A valine at the very end of the target chain sits at the heart of this site, where a helix lies beside a pair of strands. The target is NADH dehydrogenase [ubiquinone] 1 alpha subcomplex subunit 2 from Digenea, and the binder is a nanobody. All structures and outcomes here are computed, and none is measured.

Target sequence: MASVVKFGRKVKEVRLLLSQTGASSRGAREFLSKYYEGVKNANPGLKILVREAEHISPKCYARYEYGKEAGVSLVQNTAEEVIEKFKELNRV

Starting nanobody: EVQLVESGGGLVQPGRSLTLSCAASGFTISSRTMGWYRQAPGKQRELVAAILKTVSLYADSVKGRFTISRDNAKNSIYLQMNSLRPEDTALYYCAADDAEKDEKYWGQGTQVTVSS

Co-folded model of the target and the binder:
Amino acid sequence: MASVVKFGRKVKEVRLLLSQTGASSRGAREFLSKYYEGVKNANPGLKILVREAEHISPKCYARYEYGKEAGVSLVQNTAEEVIEKFKELNRV
Amino acid sequence: EVQLVESGGGLVQPGRSLTLSCAASGFTISSRTMGWYRQAPGKQRELVAAILKTVSLYADSVKGRFTISRDNAKNSIYLQMNSLRPEDTALYYCAADDAEKDEKYWGQGTQVTVSS
């Protein structure tokens, strides 16, 4: 199963928010260590922003054409579930 | 047969709220992108909100005021519309995408009129 998402042209920016230490962000942190570099390399022209803060719930947002925005919670997700959420953001 | 049936439209004053419902039959909504679109007279139909599984997408003009939700057990989606403005006046359509077939199913629409 491919662990890489290639975002379509309609996706203009992706923002990943997570906690450095919070338990609910464990899978998002594992995604960063295992899969993030591959996703970034597959999408060299796409701005992917990672923000880390204490006491936040993990989330991912995508910005699309015409100011449209989608968001999804990553609370308690595994790294593989984060990949699936990226695919959903690409397809919505 | 696939059907999407919208309800909940009406005439309301600015600043008020409405909830639109869309009941689907002939298919299961759980794995499809479902959406709300609207068309005002003389304008093109525009996407208002969409939902795929747990991901929700909103047009910039409604972000923070409208909320899309789904109830898989009732095979339905909803649009909670708060802080309604006259420019929200439109015929609102429920839609379902089939990504495999590049097709979209539409309901008949429900009219929302925001006027004092």

Numbering runs sequentially along each chain, without an antibody scheme. The binder's CDR2 makes backbone hydrogen bonds to the target strand at Glu69 and Gly71, while binder Thr33, Leu52, Val55 and Leu57 surround the terminal Val92. Each trial makes one swap in the template, meaning the best design so far.

## Trial 1: Y58L

Is the Y58L variant predicted to bind worse than the template? Yes, worse. This CDR2 position keeps its backbone hydrogen bond to target Glu69 with either side chain, so the contacts do not explain the loss.

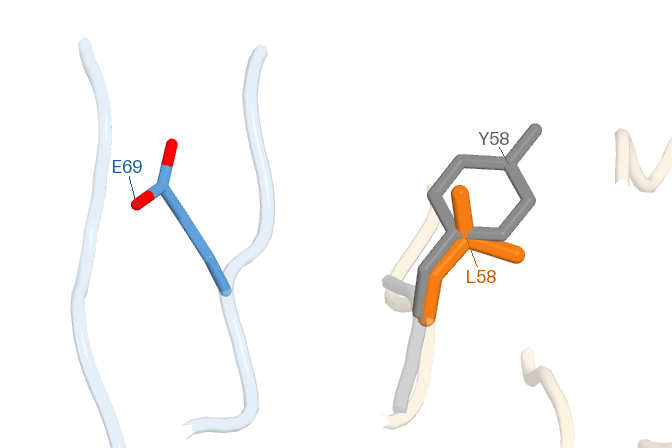
Y58L beside target Glu69, with the old side chain gray, the new one orange and the target blue. Throughout, dashed lines are the polar contacts of just the one model drawn; only those that persist from model to model count as bonds in the text.

## Trial 2: T33W

True or false: T33W would cost the binder some predicted binding. True, and a great deal. Thr33 in CDR1 rests against target Val92, whereas the tryptophan variant has no reliable placement. The large ring probably lacks room.

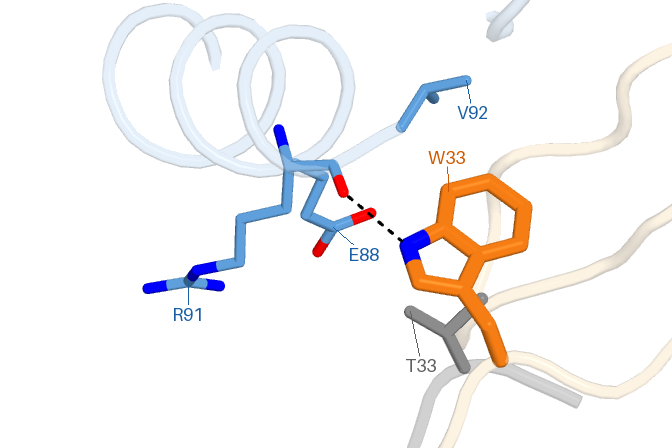
T33W with target Glu88, Arg91 and Val92.

## Trial 3: T54R

How does T54R stack up against the template on predicted binding? Behind it. Thr54 in CDR2 only grazes target Gly71, Val72, Lys85 and Glu88. Arginine forms a salt bridge with Glu88 but lies against the positive Lys85. The binder shifts, and its Leu52 loses contact with Glu88. Repulsion and displacement may outweigh the new bridge.

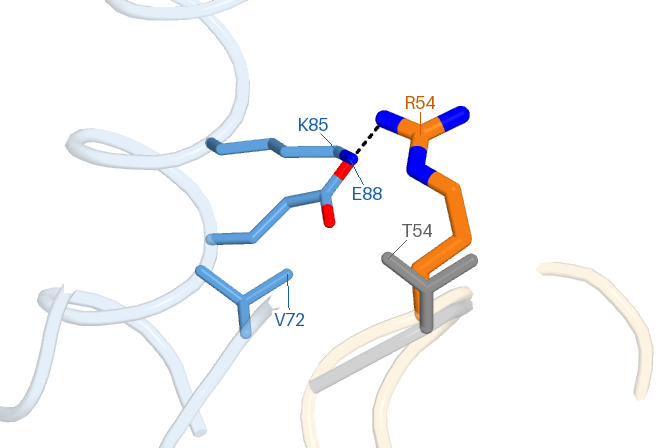
T54R with target Val72, Lys85 and Glu88.

## Trial 4: T54L

Is T54L expected to bind worse than the template? Yes, far worse. Threonine's light contacts give way to a complex that cannot be modelled with confidence. A bulky, greasy side chain may be a poor neighbour for the target's charged Lys85 and Glu88.

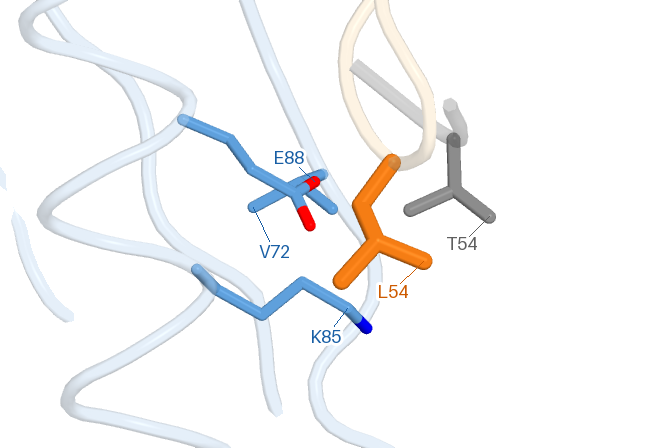
T54L laid onto the template's pose, near target Val72, Lys85 and Glu88.

## Trial 5: L52M

True or false: L52M would weaken modelled binding. True, severely. Leu52 in CDR2 nestles against target Glu88, Arg91 and Val92, but methionine yields no dependable pose. Both are hydrophobic, which suggests that leucine's shape matters.

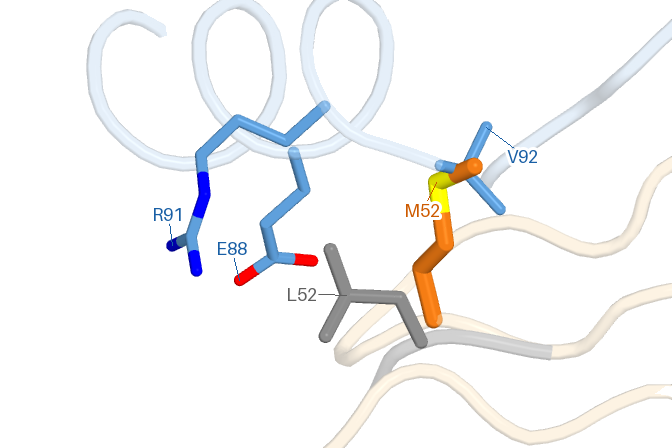
L52M laid onto the template's pose, near target Glu88, Arg91 and Val92.

## Trial 6: L57T

Where does L57T stand against the template on predicted binding? Far behind it. Leu57 in CDR2 lies among target Tyr64, Lys68, Ala70 and Val92, linking the strands to the chain's end. With threonine the docking becomes uncertain, perhaps because this shorter, more polar residue cannot fill that space.

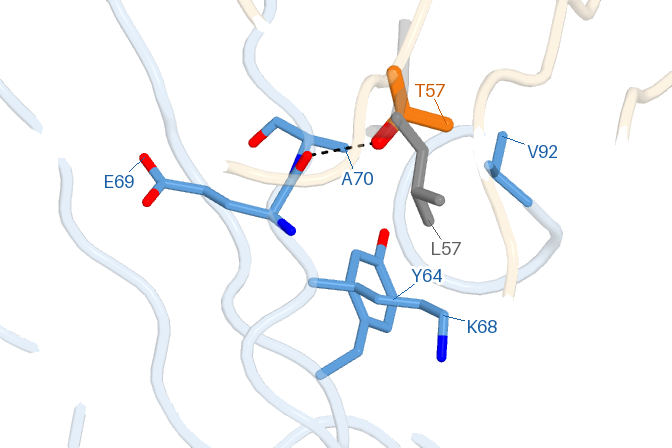
L57T with target Tyr64, Lys68, Ala70 and Val92.

## Trial 7: K53I

Is K53I computed to bind worse than the template? Yes, much worse. Lys53 in CDR2 leans on target Glu88, and the isoleucine variant finds no convincing placement. A flexible, positive side chain probably suits that acidic neighbour better.

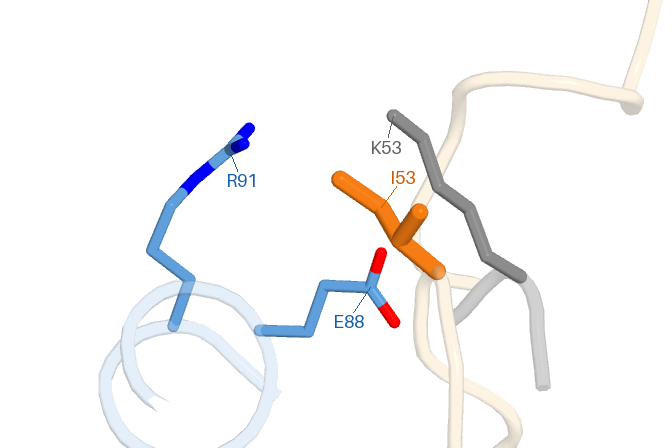
K53I laid onto the template's pose, near target Glu88 and Arg91.

## Trial 8: T54S

True or false: T54S would cost some predicted binding. False; it gains binding. Where threonine merely brushes the target, serine makes a hydrogen bond to its Glu88. Shedding the methyl group may let the hydroxyl turn toward the acid. Ser54 enters the template.

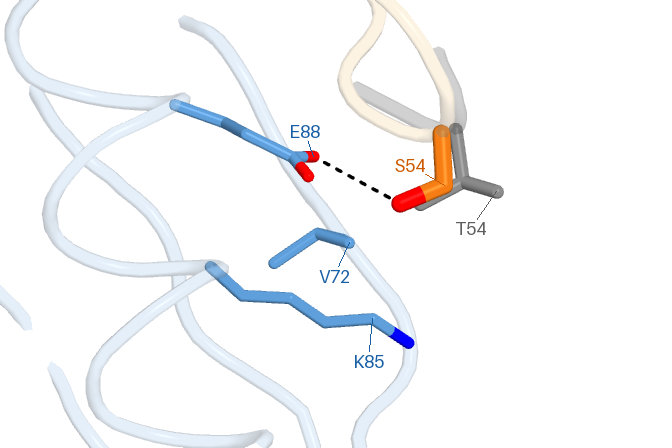
T54S with target Val72, Lys85 and Glu88.

## Trial 9: T33V

How does T33V compare with the template on modelled binding? Roughly level. Valine, similar in shape to threonine, also touches target Val92. Given the tryptophan result, size seems to matter more here than the hydroxyl. The template keeps Thr33.

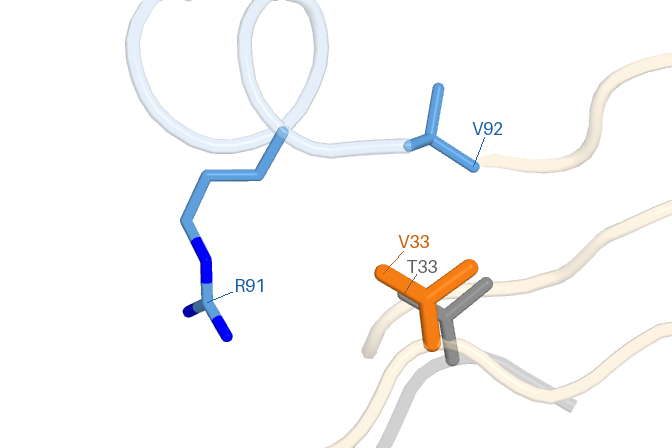
T33V with target Arg91 and Val92.

## Trial 10: L57I

Is L57I predicted to bind worse than the template? Yes, by a wide margin. Leucine fits against target Tyr64, Lys68, Ala70 and Val92, yet its isomer gives no trustworthy pose. Branching next to the backbone, as in threonine, may spoil the fit.

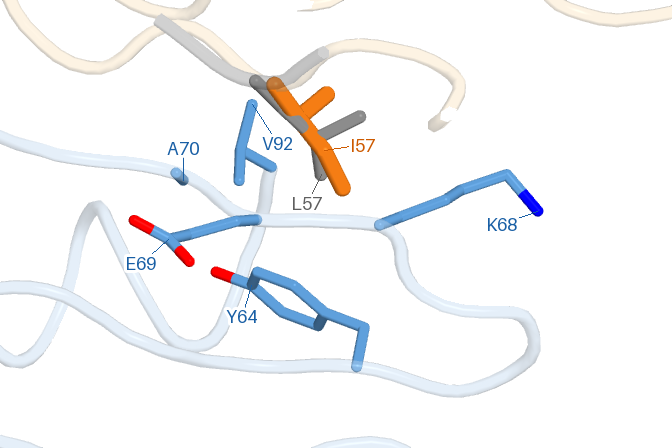
L57I with target Tyr64, Lys68, Ala70 and Val92.

## Trial 11: S54E

True or false: S54E would reduce expected binding. False; it improves. Serine's hydrogen bond to target Glu88 is exchanged for a salt bridge to target Lys85. Glutamate plausibly benefits from the same positive charge that opposes arginine here. Glu54 replaces serine in the template.

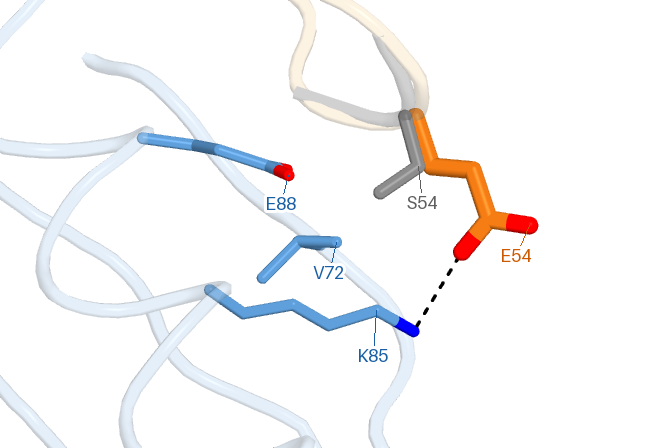
S54E with target Val72, Lys85 and Glu88.

## Trial 12: K53E

How does K53E measure up to the template on predicted binding? Far behind it. Lysine's contact with target Glu88 gives way to an uncertain pose. The swap would set one acid beside another and, like isoleucine, it removes a positive charge that appears useful.

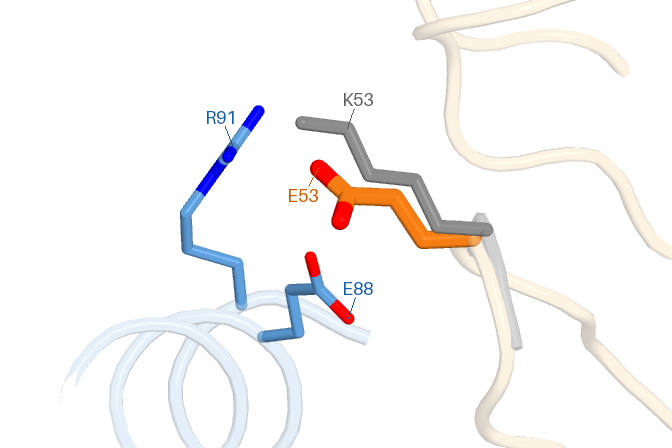
K53E laid onto the template's pose, near target Glu88 and Arg91.

## Trial 13: L57F

Is L57F modelled as a weaker binder than the template? Yes, far weaker. The variant cannot be placed reliably. The space leucine occupies between target Tyr64, Lys68, Ala70 and Val92 is probably too tight for a rigid ring.

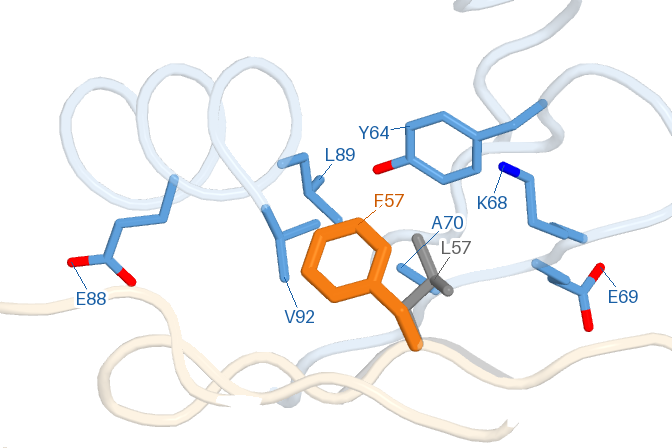
L57F laid onto the template's pose, near target Tyr64, Lys68, Ala70 and Val92.

## Trial 14: S56L

True or false: S56L would sacrifice some predicted binding. False; it gains binding. This CDR2 position keeps its backbone hydrogen bond to target Gly71, and the new contacts arise in the framework. Binder Leu47 meets target Lys68, while binder Asp60 adds a salt bridge to target Arg63 and a backbone hydrogen bond to target Gly67. Leucine may help indirectly, by settling the paired strands. Leu56 joins the template.

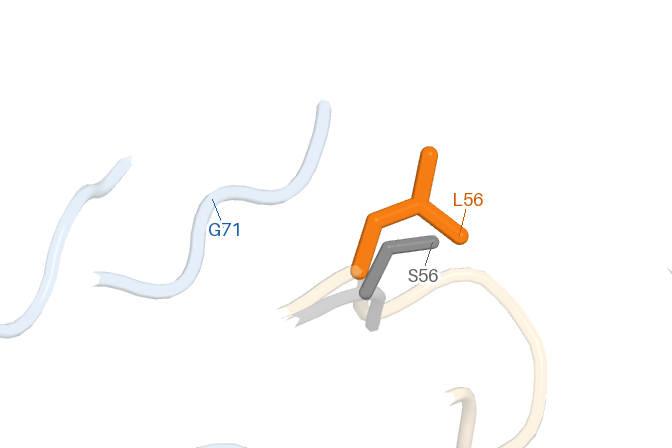
S56L with target Gly71.

## Trial 15: A50L

How does A50L stack up against the template on computed binding? Far behind it. Ala50 in CDR2 hardly reaches target Val92, whereas leucine presses against it. However, binder Leu57 trades Val92 for target Glu69, and binder Asp60 loses its salt bridge and backbone hydrogen bond. The added bulk seems to pry better contacts apart.

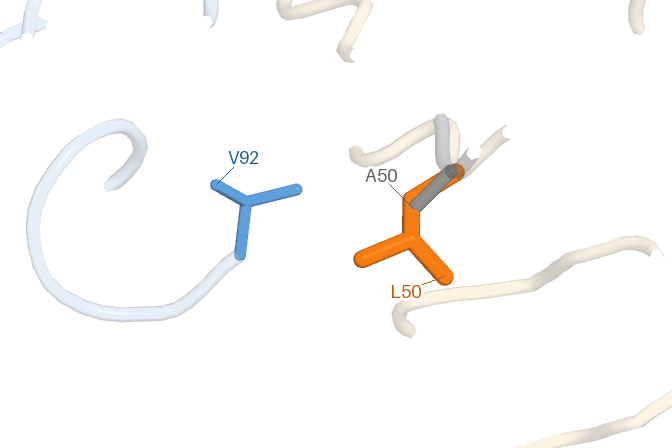
A50L with target Val92.

## Trial 16: L56W

Is L56W expected to bind worse than the template? No, they are comparable. Tryptophan retains the backbone pairing with target Gly71, adds a hydrogen bond to that residue's backbone, and lies across target Tyr61, Ala70 and Gly71. Binder Leu57 also reaches target Glu69. The extra contacts bring no clear benefit, so Leu56 stays.

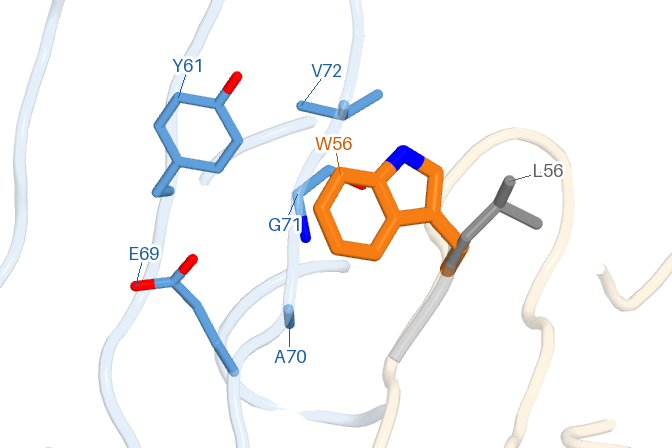
L56W with target Tyr61, Glu69, Ala70 and Gly71.

## Trial 17: L52I

True or false: L52I would cost some modelled binding. True, and the loss is large. Isoleucine still touches target Val92 but gives up leucine's contacts with Glu88 and Arg91. Binder Thr33 and Val55 lose Val92, while binder Leu57 and Lys63 settle against target Glu69. Moving the branch point apparently disturbs the cluster around the terminal valine.

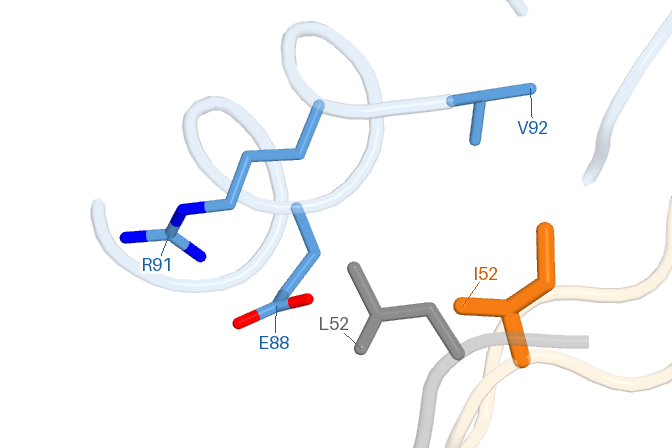
L52I with target Glu88, Arg91 and Val92.

## Trial 18: V55Y

Where does V55Y stand against the template on predicted binding? Far behind it. Val55 in CDR2 tucks between strand and helix, against target Val72, Glu88, Leu89 and Val92. Tyrosine leaves no credible pose, most likely because it overfills this largely hydrophobic recess.

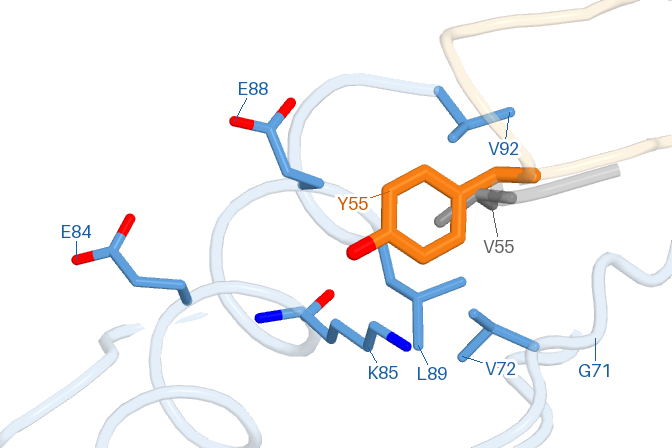
V55Y laid onto the template's pose, near target Val72, Glu88, Leu89 and Val92.

## Trial 19: L57M

Is L57M predicted to bind worse than the template? No, they are about equal. Methionine preserves leucine's contacts with target Tyr64, Lys68, Ala70 and Val92. Its flexible chain can presumably adapt where threonine, isoleucine and phenylalanine cannot. The template keeps Leu57.

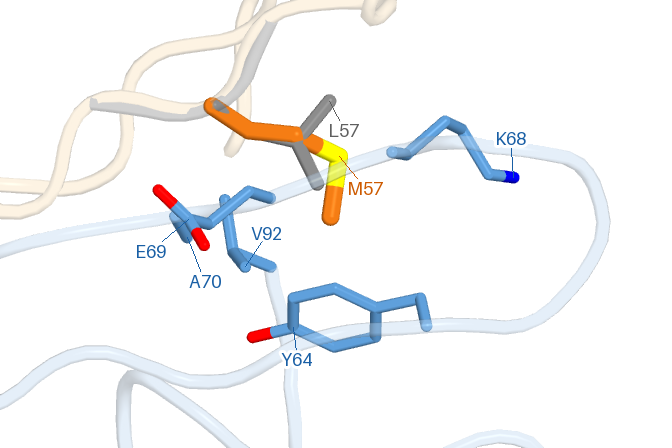
L57M with target Tyr64, Lys68, Ala70 and Val92.

## What the target wants

The best design of the series differs from the start by T54E and S56L. It is predicted to bind far better, and its interface is modelled with confidence.

Final nanobody: EVQLVESGGGLVQPGRSLTLSCAASGFTISSRTMGWYRQAPGKQRELVAAILKEVLLYADSVKGRFTISRDNAKNSIYLQMNSLRPEDTALYYCAADDAEKDEKYWGQGTQVTVSS

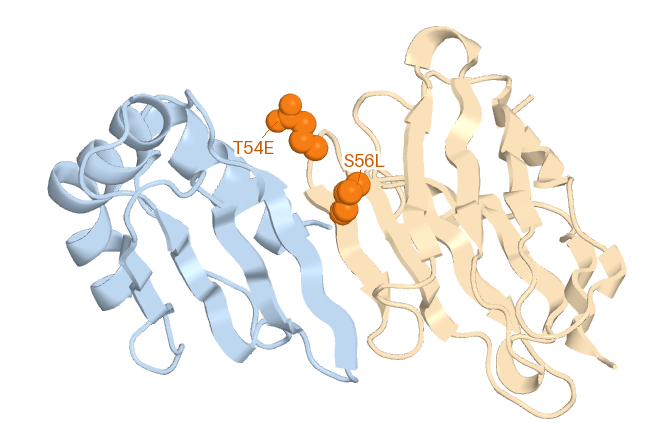
The final complex, with the target pale blue, the binder pale orange and the side chains that differ from the start as orange spheres.

The predictions favor a closely fitted hydrophobic cluster around target Val92. On the binder, that means leucine at 52, valine at 55, leucine or methionine at 57, threonine or valine at 33, and a small alanine at 50.

Along the target's strands, they favor backbone pairing from binder positions 56 and 58, with leucine or tryptophan at 56 and tyrosine over leucine at 58. Binder Asp60 and Lys63 add salt bridges to target Arg63 and Glu69, respectively. At the helix, they favor complementary charges: in the final model, binder Lys53 pairs with target Glu88, and binder Glu54 with target Lys85.

The predictions argue against bulk at binder positions 33, 50 and 55, against giving up Lys53, and against arginine or leucine at 54. Even mild-looking swaps, such as methionine at 52 or isoleucine at 52 or 57, carry a large predicted cost, so the shape of each side chain appears to matter as well as its hydrophobicity.